# Side-chain edits in a minibinder against serine acetyltransferase

The starting design is a 68-residue minibinder that lays two helices across a largely helical surface of serine acetyltransferase from Bacillota.

Target sequence: MIILLIKVLFGYKNVETFWIIREKVIKLEKKDIRTHIYNSMCSIIRRRYGAGIPTLKTIMPFRTPHAFHGIFISKYAKVESGCTIFQHVTIGQNELLQDEKKGSAIAPTIGKNCYIGAGAKIIGPCNIGDNVRIGAGAIVVENIPDNATVVMNKPRVIIREKTREKA

Starting design: MSEKKRKKLPRYRSLARELVLEAMKEAGVYSPDDPESRALLDRVGSMFARAVAESYLEDEAENGDDDD

Here is the predicted structure of the unmutated complex.
């Protein structure tokens, strides 16, 4: 506990330390002071990156090529093992569906070995299959089958006209 | 929140501050004779104690009871 707290206070290997602390949290069968101490260590790390990453069994550890910067994952989401998640990804619940249900009824389920590009937004009760690749900046609000690749349309390029002196 | 649960909050805050002190001592960055070292302990200790308290209170709001 003290060694992990030192690492947290000095910012030593933040991402690696976060996942080590998460493993200790989920193995505690009863909630006591240790649970709150470990959760607080994770909260310090999350705040350094402006991130919201729950320490729950339903959110498996994932690779982060650019640390946790701007990653937000709903506590109602599910993320299977083997995923790679880039910076500024949102895996979010649909607030408009919070009338009667929680969990997979309002938030995404992400399958195994997915690759989620920077800035992608996966919102609401959608099932993302295994081995899916989601392109940078993609907005995903529907089910995606296994082995699919999601890409955004090409941007429109609009060239400004020369200013006219008379109309 | 029950009276038993309210009684735990001061203990959790106090333990959180003690853990920060022990971490600072182990890291070699605390001296009781140094006012800046004591001020750093107060700031970091208060921050961590607040974080621990927030975790406890959040858990109470979701579950309603705590049978430790």
């Amino acid at each position: 506990m003290i060694i992990l707290l030192i690492k947290v206070l000095f910012g030593y290997k933040n991402v690696e330390t976060f996942w080590i602390i998460r493993e200790k949290v989920i193995k505690l069968e009863k909630k006591d002071i240790r649970t709150h101490i470990y959760n607080s260590m994770c909260s310090i790390i999350r705040r350094r990156y402006g991130a919201g990453i729950p320490t729950l069994k339903t959110i498996m550890p994932f690779r982060t090529p650019h640390a946790f910067h701007g990653i937000f994952i709903s506590k109602y989401a599910k993320v299977e093992s083997g995923c790679t998640i880039f910076q500024h990804v949102t895996i979010g619940q649909n607030e408009l569906l919070q009338d009667e249900k929680k969990g997979s009824a309002i938030a995404p389920t992400i399958g195994k070995n997915c690759y989620i590009g920077a800035g992608a937004k996966i919102i609401g009760p959608c099932n993302i299959g295994d081995n899916v690749r989601i392109g940078a900046g993609a907005i995903v609000v529907e089910n995606i089958p296994d082995n699919a690749t999601v890409v955004m349309n090409k941007p429109r390029v609009i060239i400004r006209e020369k200013t006219r002196e008379k109309a | 929140m029950s009276e038993k649960k309210r009684k735990k909050l001061p203990r959790y805050r106090s333990l959180a501050r003690e853990l920060v002190l022990e971490a600072m001592k182990e890291a070699g960055v605390y001296s009781p004779d140094d006012p800046e070292s004591r001020a750093l302990l107060d700031r970091v200790g208060s921050m961590f104690a607040r974080a621990v308290a927030e975790s406890y209170l959040e858990d109470e709001a979701e579950n309603g009871d705590d049978d430790d």

Much of the site is hydrophobic. On the binder's first helix, Tyr12, Leu15, Leu19, Ala23 and Glu26 cover a strip running from target Ile33 and Ile37 to Leu5 and Ile6. Binder Val29, in the connecting loop, rests on target Phe10. The second helix sets Phe48 among nonpolar target side chains, then continues over a more polar patch formed by target His36, Ser40 and Arg47.

All structures and binding outcomes here are predictions, with no experimental measurements behind them. Each mutant is made from, and compared with, the best design so far, called the reference.

## 1. A23I/S55Q

With A23I/S55Q, the predicted affinity of the binder for the target falls sharply. The binder adopts a different pose: Ala23 lies against target Leu5, whereas Ile23 meets target Ile21, Lys24, Tyr38 and Met41. Gln55 loses the hydrogen bond that binder Ser55 makes to target His36 and finds no lasting partner. Both edits enlarge a small interface residue, so crowding at either position could explain the move.

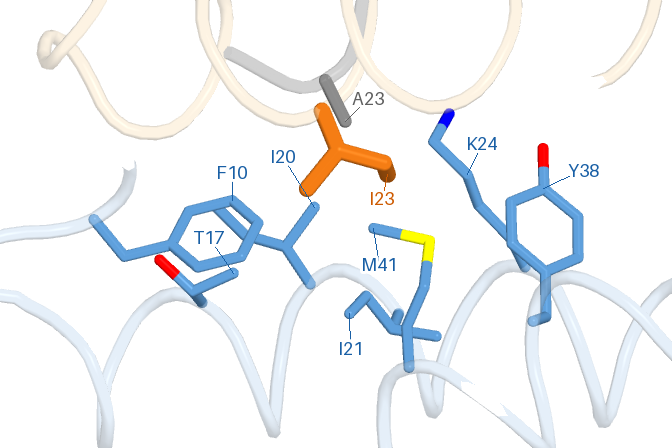
A23I is shown with the old binder laid onto the new pose, the old side chain in gray, the new in orange, and target residues including Ile21, Lys24, Tyr38 and Met41 in blue. Dashes in these pictures mark polar contacts in a single prediction; the text follows the consensus of the predictions, so the two can differ.

## 2. A23M/E62H

Should A23M/E62H be adopted, the target is expected to be held far more weakly. The mutant cannot be placed reliably, so only the old contacts guide us. Methionine may be too long for the space binder Ala23 occupies beside target Leu5, and histidine cannot reproduce the salt bridge from binder Glu62 to target Lys75.

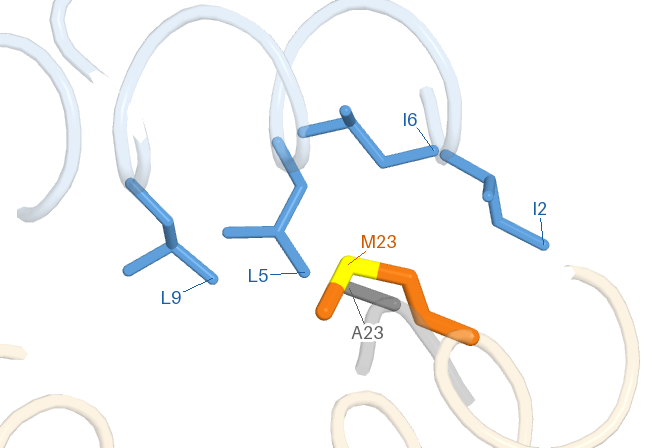
A23M is shown with target Ile2, Leu5, Ile6 and Leu9.

## 3. A51E

In the model, A51E renders the binder stickier toward the target. Ala51, on the binder's second helix, offers only a backbone hydrogen bond to target Ser40. Glu51 keeps that bond, packs against Ser40, hydrogen-bonds to target Ser43 and forms a salt bridge with target Arg47. Glutamate appears to have the reach and charge to use polar groups that alanine leaves unengaged. This mutant becomes the reference.

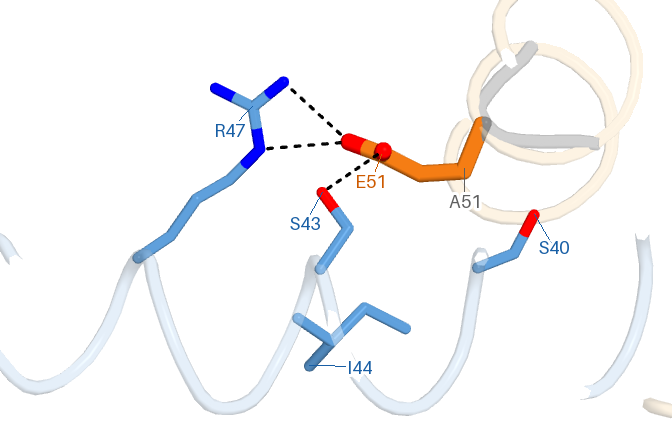
A51E is shown with target Ser40, Ser43, Ile44 and Arg47.

## 4. L15S/V29P

The pair L15S/V29P is predicted to underperform the reference by a wide margin. No dependable pose emerges. In the reference, binder Leu15 covers target Ile33 and binder Val29 touches target Phe10. Serine gives up nonpolar surface and proline restricts the loop backbone, so either edit could be responsible.

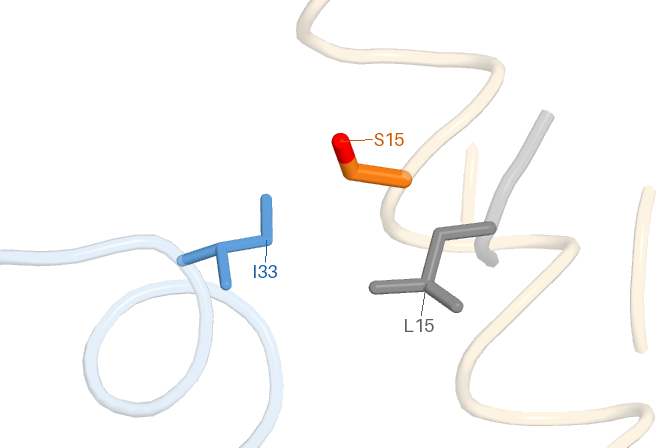
L15S is shown with target Ile33.

## 5. E22F/Y56H

For E22F/Y56H, the computed binding verdict is much worse, and the binder's placement becomes uncertain. Binder Glu22 only grazes target Ile2 in the reference, while binder Tyr56 packs against target His36 and shares a backbone hydrogen bond with it. Position 56 therefore has more contact to lose, although the new phenylalanine may do harm too.

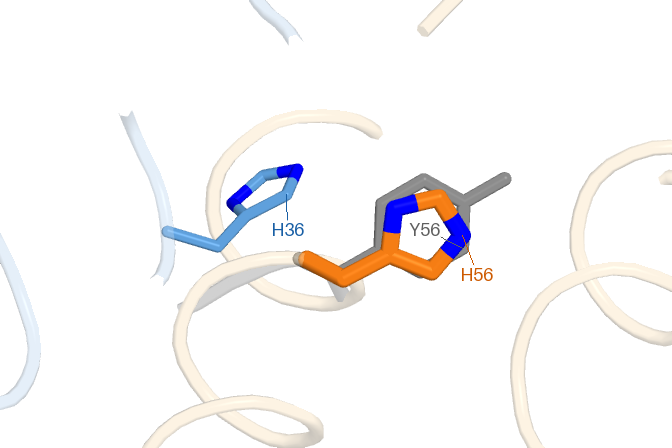
Y56H is shown with target His36.

## 6. A23G/E62A

Under A23G/E62A, predicted binding to the target is far worse, with no trustworthy pose. Glycine removes the methyl group that meets target Leu5 and tends to destabilize helices, while alanine removes the charge that pairs with target Lys75. Both larger and smaller residues at binder position 23 have now fared badly, which suggests a close fit, but each comes with a second edit.

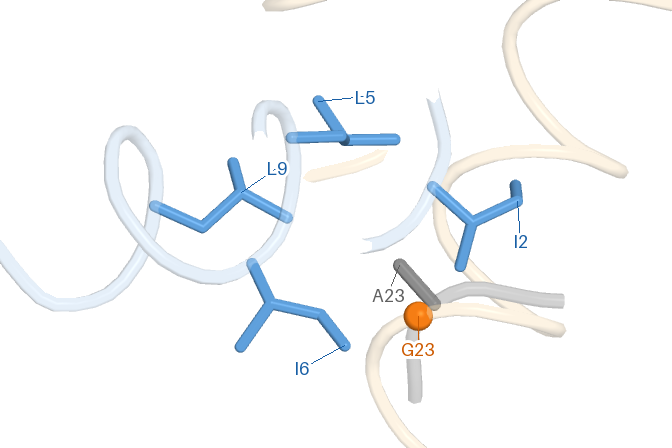
A23G is shown with target Ile2, Leu5, Ile6 and Leu9.

## 7. S55H

With S55H, the modelled affinity drops steeply. Here a single edit carries the blame. Binder Ser55 sits against target His36 and hydrogen-bonds to it, and a bulky ring probably cannot fit where that small hydroxyl does. The mutant's position is too uncertain to confirm a clash.

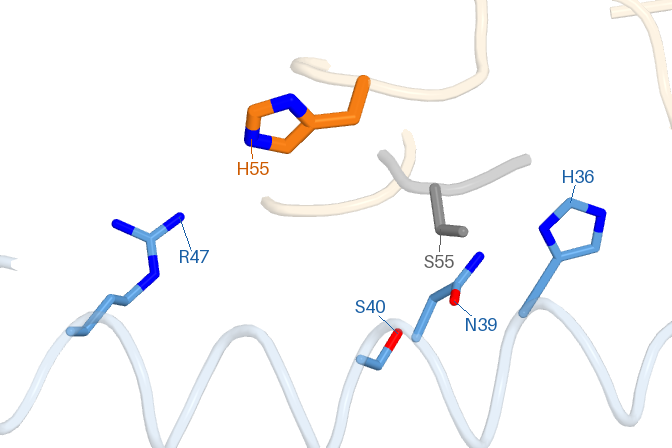
S55H is shown with the mutant laid onto the earlier design's pose, beside target His36, Asn39, Ser40 and Arg47.

## 8. Y12T

Should Y12T be adopted, the predicted hold on the target is much weaker. Tyr12, on the binder's first helix, spans target Ile33 and His36, whereas Thr12 reaches only Ile33. The large ring seems to matter for covering both, and threonine's lower helix propensity may add to the cost.

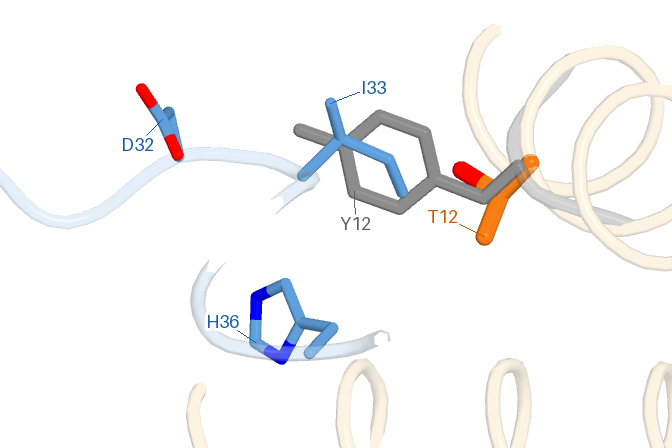
Y12T is shown with target Asp32, Ile33 and His36.

## 9. M47R/E51A

By prediction, M47R/E51A leaves the binder less sticky toward the target. Binder Met47 lies on target Ile44, but the arginine replacing it makes no persistent contact. Returning binder position 51 to alanine keeps the contact with target Ser40 and gives up those with Ser43 and Arg47. That reversal undoes the earlier gain, so the separate cost of M47R is unclear.

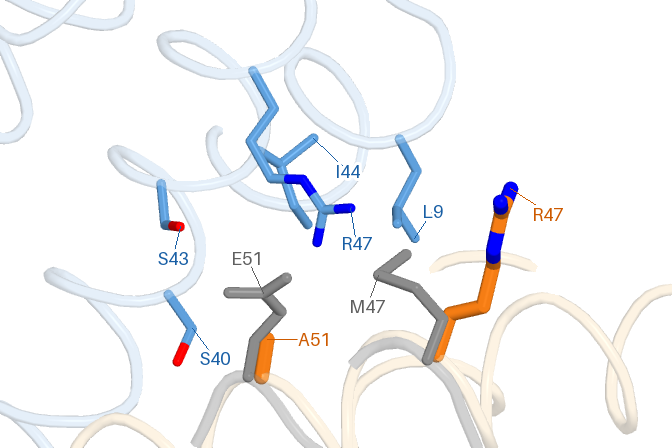
M47R/E51A is shown with target Leu9, Ser40, Ser43, Ile44 and Arg47.

## 10. E51D/D59L

Set against the reference, E51D/D59L falls far short in predicted binding. The shorter binder Asp51 still pairs with target Arg47, but loses the hydrogen bond to Ser43 and the packing on Ser40. Binder Leu59 lies against target Lys31 and His36, as Asp59 does, without the salt bridge to Lys31. Both edits remove polar interactions, and their shares of the loss cannot be separated.

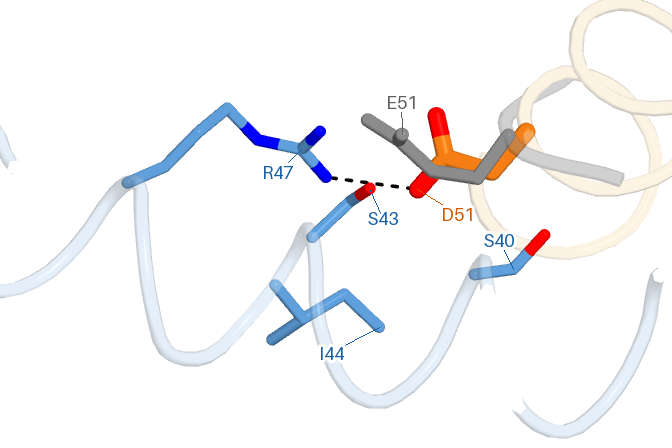
E51D is shown with target Ser40, Ser43, Ile44 and Arg47.

## 11. E26A/E51L

For E26A/E51L, the computed binding verdict is roughly steady. Binder Ala26 only brushes target Ile2 and Ile6, where Glu26 packs. Binder Leu51 loses the polar links to target Ser43 and Arg47, but stays on Ser40 and adds target Ile44. Elsewhere, binder Val52 gains target His36, and binder Ser55 hydrogen-bonds to target Asn39. These gains may offset the losses, suggesting that position 51 can work without a charge. The reference still carries only A51E.

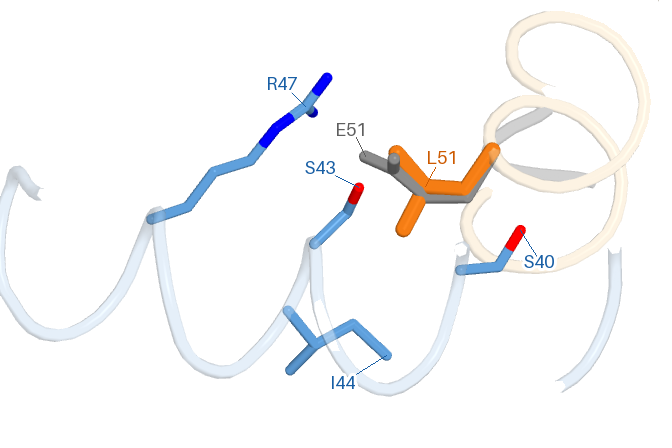
E51L is shown with target Ser40, Ser43, Ile44 and Arg47.

## 12. F48L

Under F48L, modelled binding is much worse. Binder Phe48 touches target Leu5, Ile37, Ser40, Met41 and Ile44, and leucine retains only Leu5. New contacts from binder Val52 to target His36 and from binder Ser55 to target Asn39 do not compensate. The broad ring apparently fills a central hydrophobic space that leucine leaves partly empty.

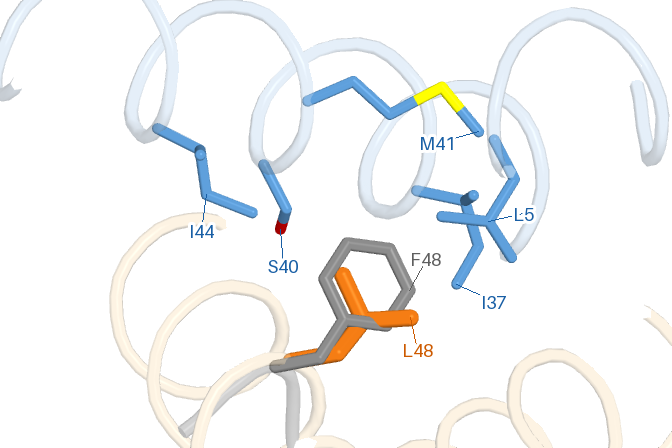
F48L is shown with target Leu5, Ile37, Ser40, Met41 and Ile44.

## 13. F48L/E51S

With F48L/E51S, predicted affinity falls a long way, and the binder has no well-defined placement. It lacks the central ring, and serine cannot replace the salt bridge from binder Glu51 to target Arg47. Because F48L alone is already very damaging, we learn little about serine itself.

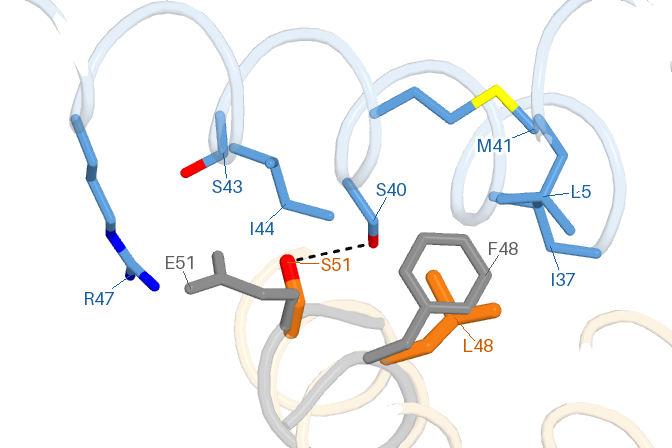
F48L/E51S is shown with target Leu5, Ile37, Ser40, Met41, Ser43, Ile44 and Arg47.

## 14. F48I/S55Q

Should F48I/S55Q be adopted, the target is expected to be held more weakly. Binder Ile48 keeps target Ile37, Ser40 and Ile44 but misses Leu5 and Met41. Binder Gln55 merely skims target His36, without serine's hydrogen bond.

The pose also shifts. Binder Leu15 and Ala16 gain target Ile37, binder Leu19 trades target Met1 for Arg34, and binder Tyr12 and Ala23 leave target His36 and Leu5, respectively. This repacking may be why the loss is milder than with F48L.

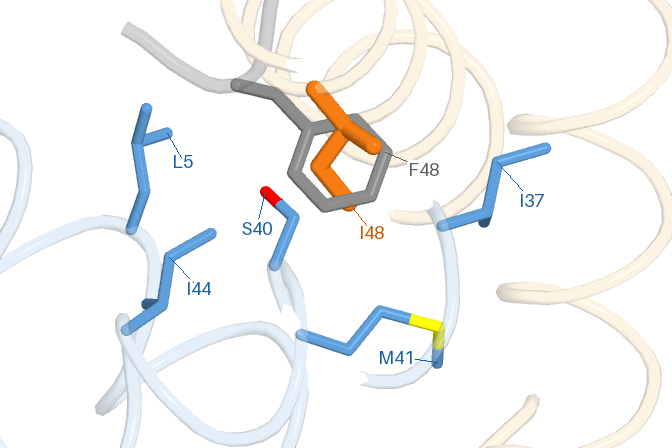
F48I is shown with target Leu5, Ile37, Ser40, Met41 and Ile44.

## 15. L19T/E54L

In the model, L19T/E54L makes the binder far less sticky. Binder Leu19 bridges target Met1 and Ile37, while the shorter Thr19 touches Leu5 instead. Binder Glu54 has only marginal contact with target Arg47 in this reference, and Leu54 has no stable partner. Binder Val52 gains target His36. Lost packing at position 19 is a plausible cause, though the edit is not tested alone.

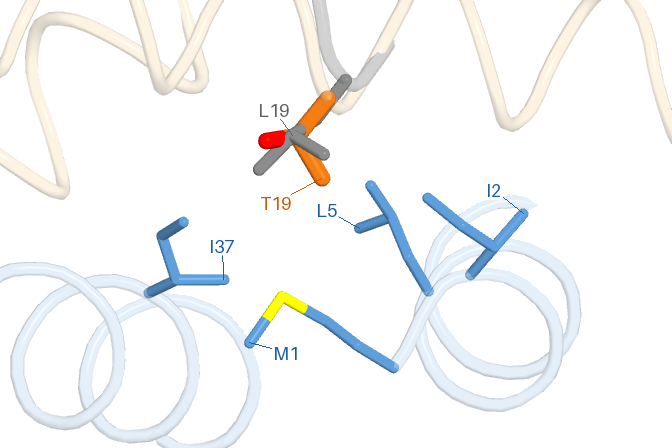
L19T is shown with target Met1, Ile2, Leu5 and Ile37.

## 16. N63S

The edit N63S roughly matches the reference in predicted binding. Asn63, late in the binder's second helix, scarcely reaches target Lys31, and Ser63 makes no consistent contact. There seems to be little at stake at this edge of the interface, and the edit is not carried forward.

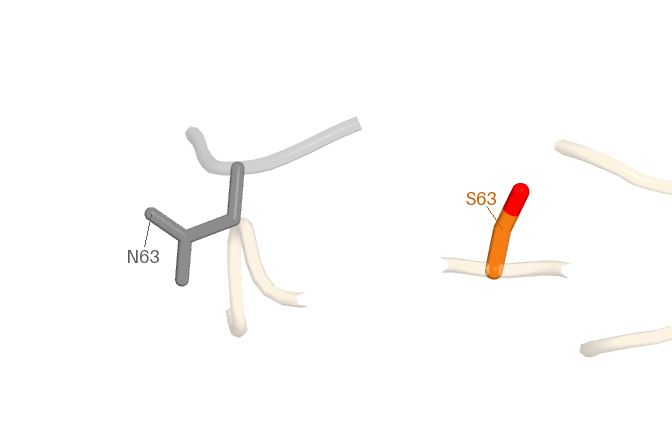
N63S is shown with the old binder laid onto the new pose and no target residue close enough to draw.

## 17. V29K/D59S

For V29K/D59S, the computed binding verdict is an improvement. Binder Lys29 keeps valine's contact with target Phe10, probably through the nonpolar part of its side chain. Binder Ser59 gives up the salt bridge to target Lys31 and only grazes Lys31 and His36. Meanwhile, binder Val20 gains target Leu9 and binder Met24 gains target Phe10, as binder Leu19 leaves target Met1.

Contacts at the edited positions do not explain the gain, though repacking of the first helix might. Both edits join A51E in the new reference.

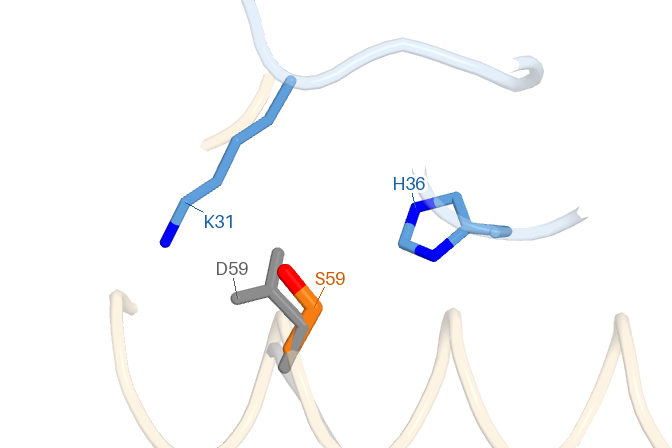
D59S is shown with target Lys31 and His36.

## 18. L15F/V44L

Under L15F/V44L, predicted binding to the target is better. Binder Phe15 retains leucine's contact with target Ile33 and extends to Ile37. Binder Leu44 meets target Phe10, where Val44 meets Leu9. Binder Leu19 regains target Met1, while binder Met24 and Ala27 lose target Phe10. The larger side chains plausibly cover the hydrophobic surface more fully, but neither can be credited alone. Both are kept.

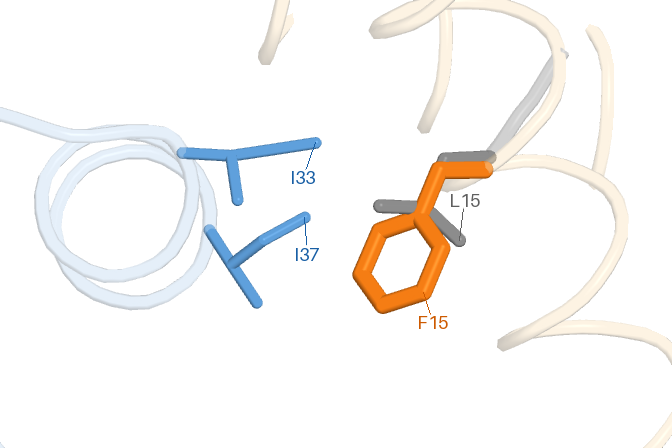
L15F is shown with target Ile33 and Ile37.

## The final design and what the target wants

The best design overall carries L15F/V29K/V44L/A51E/D59S. It is predicted to bind far better than the starting design, and its interface is modelled with confidence.

Final design: MSEKKRKKLPRYRSFARELVLEAMKEAGKYSPDDPESRALLDRLGSMFAREVAESYLESEAENGDDDD

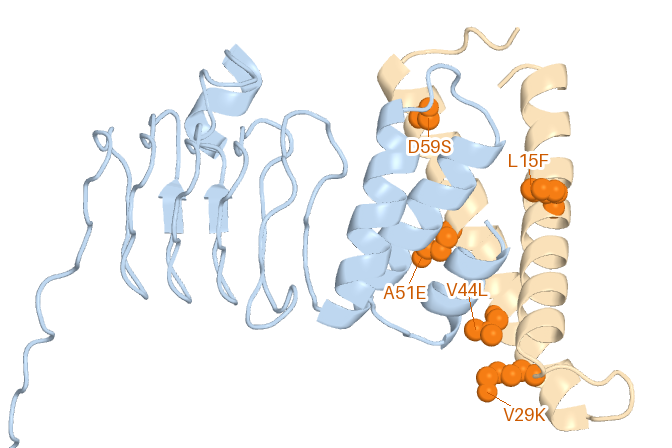
The whole final complex is shown with the target in pale blue, the binder in pale orange and the side chains that differ from the start as orange spheres.

The predictions favor broad hydrophobic coverage with closely fitted polar residues beside it. Single edits give the firmest lessons. Binder position 48 favors phenylalanine, amid target Leu5, Ile37, Met41 and Ile44. Position 12 favors tyrosine across target Ile33 and His36, and position 55 a small, hydrogen-bonding serine against His36. At position 51, glutamate improves on alanine and reaches target Ser43 and Arg47, although leucine holds level when paired with E26A.

Paired edits give more tentative support to large nonpolar side chains at binder positions 15, 19 and 44, alanine at 23 and tyrosine at 56. Lysine at 29 and serine at 59 are favored together, so the salt bridge to target Lys31 is dispensable in that setting.

The predictions argue against shrinking the binder's aromatic residues at 12 and 48 or adding bulk at 55. With less certainty, they also discourage resizing Ala23, replacing Glu62, and putting small polar residues at 15 or 19, where the binder faces the target's hydrophobic strip.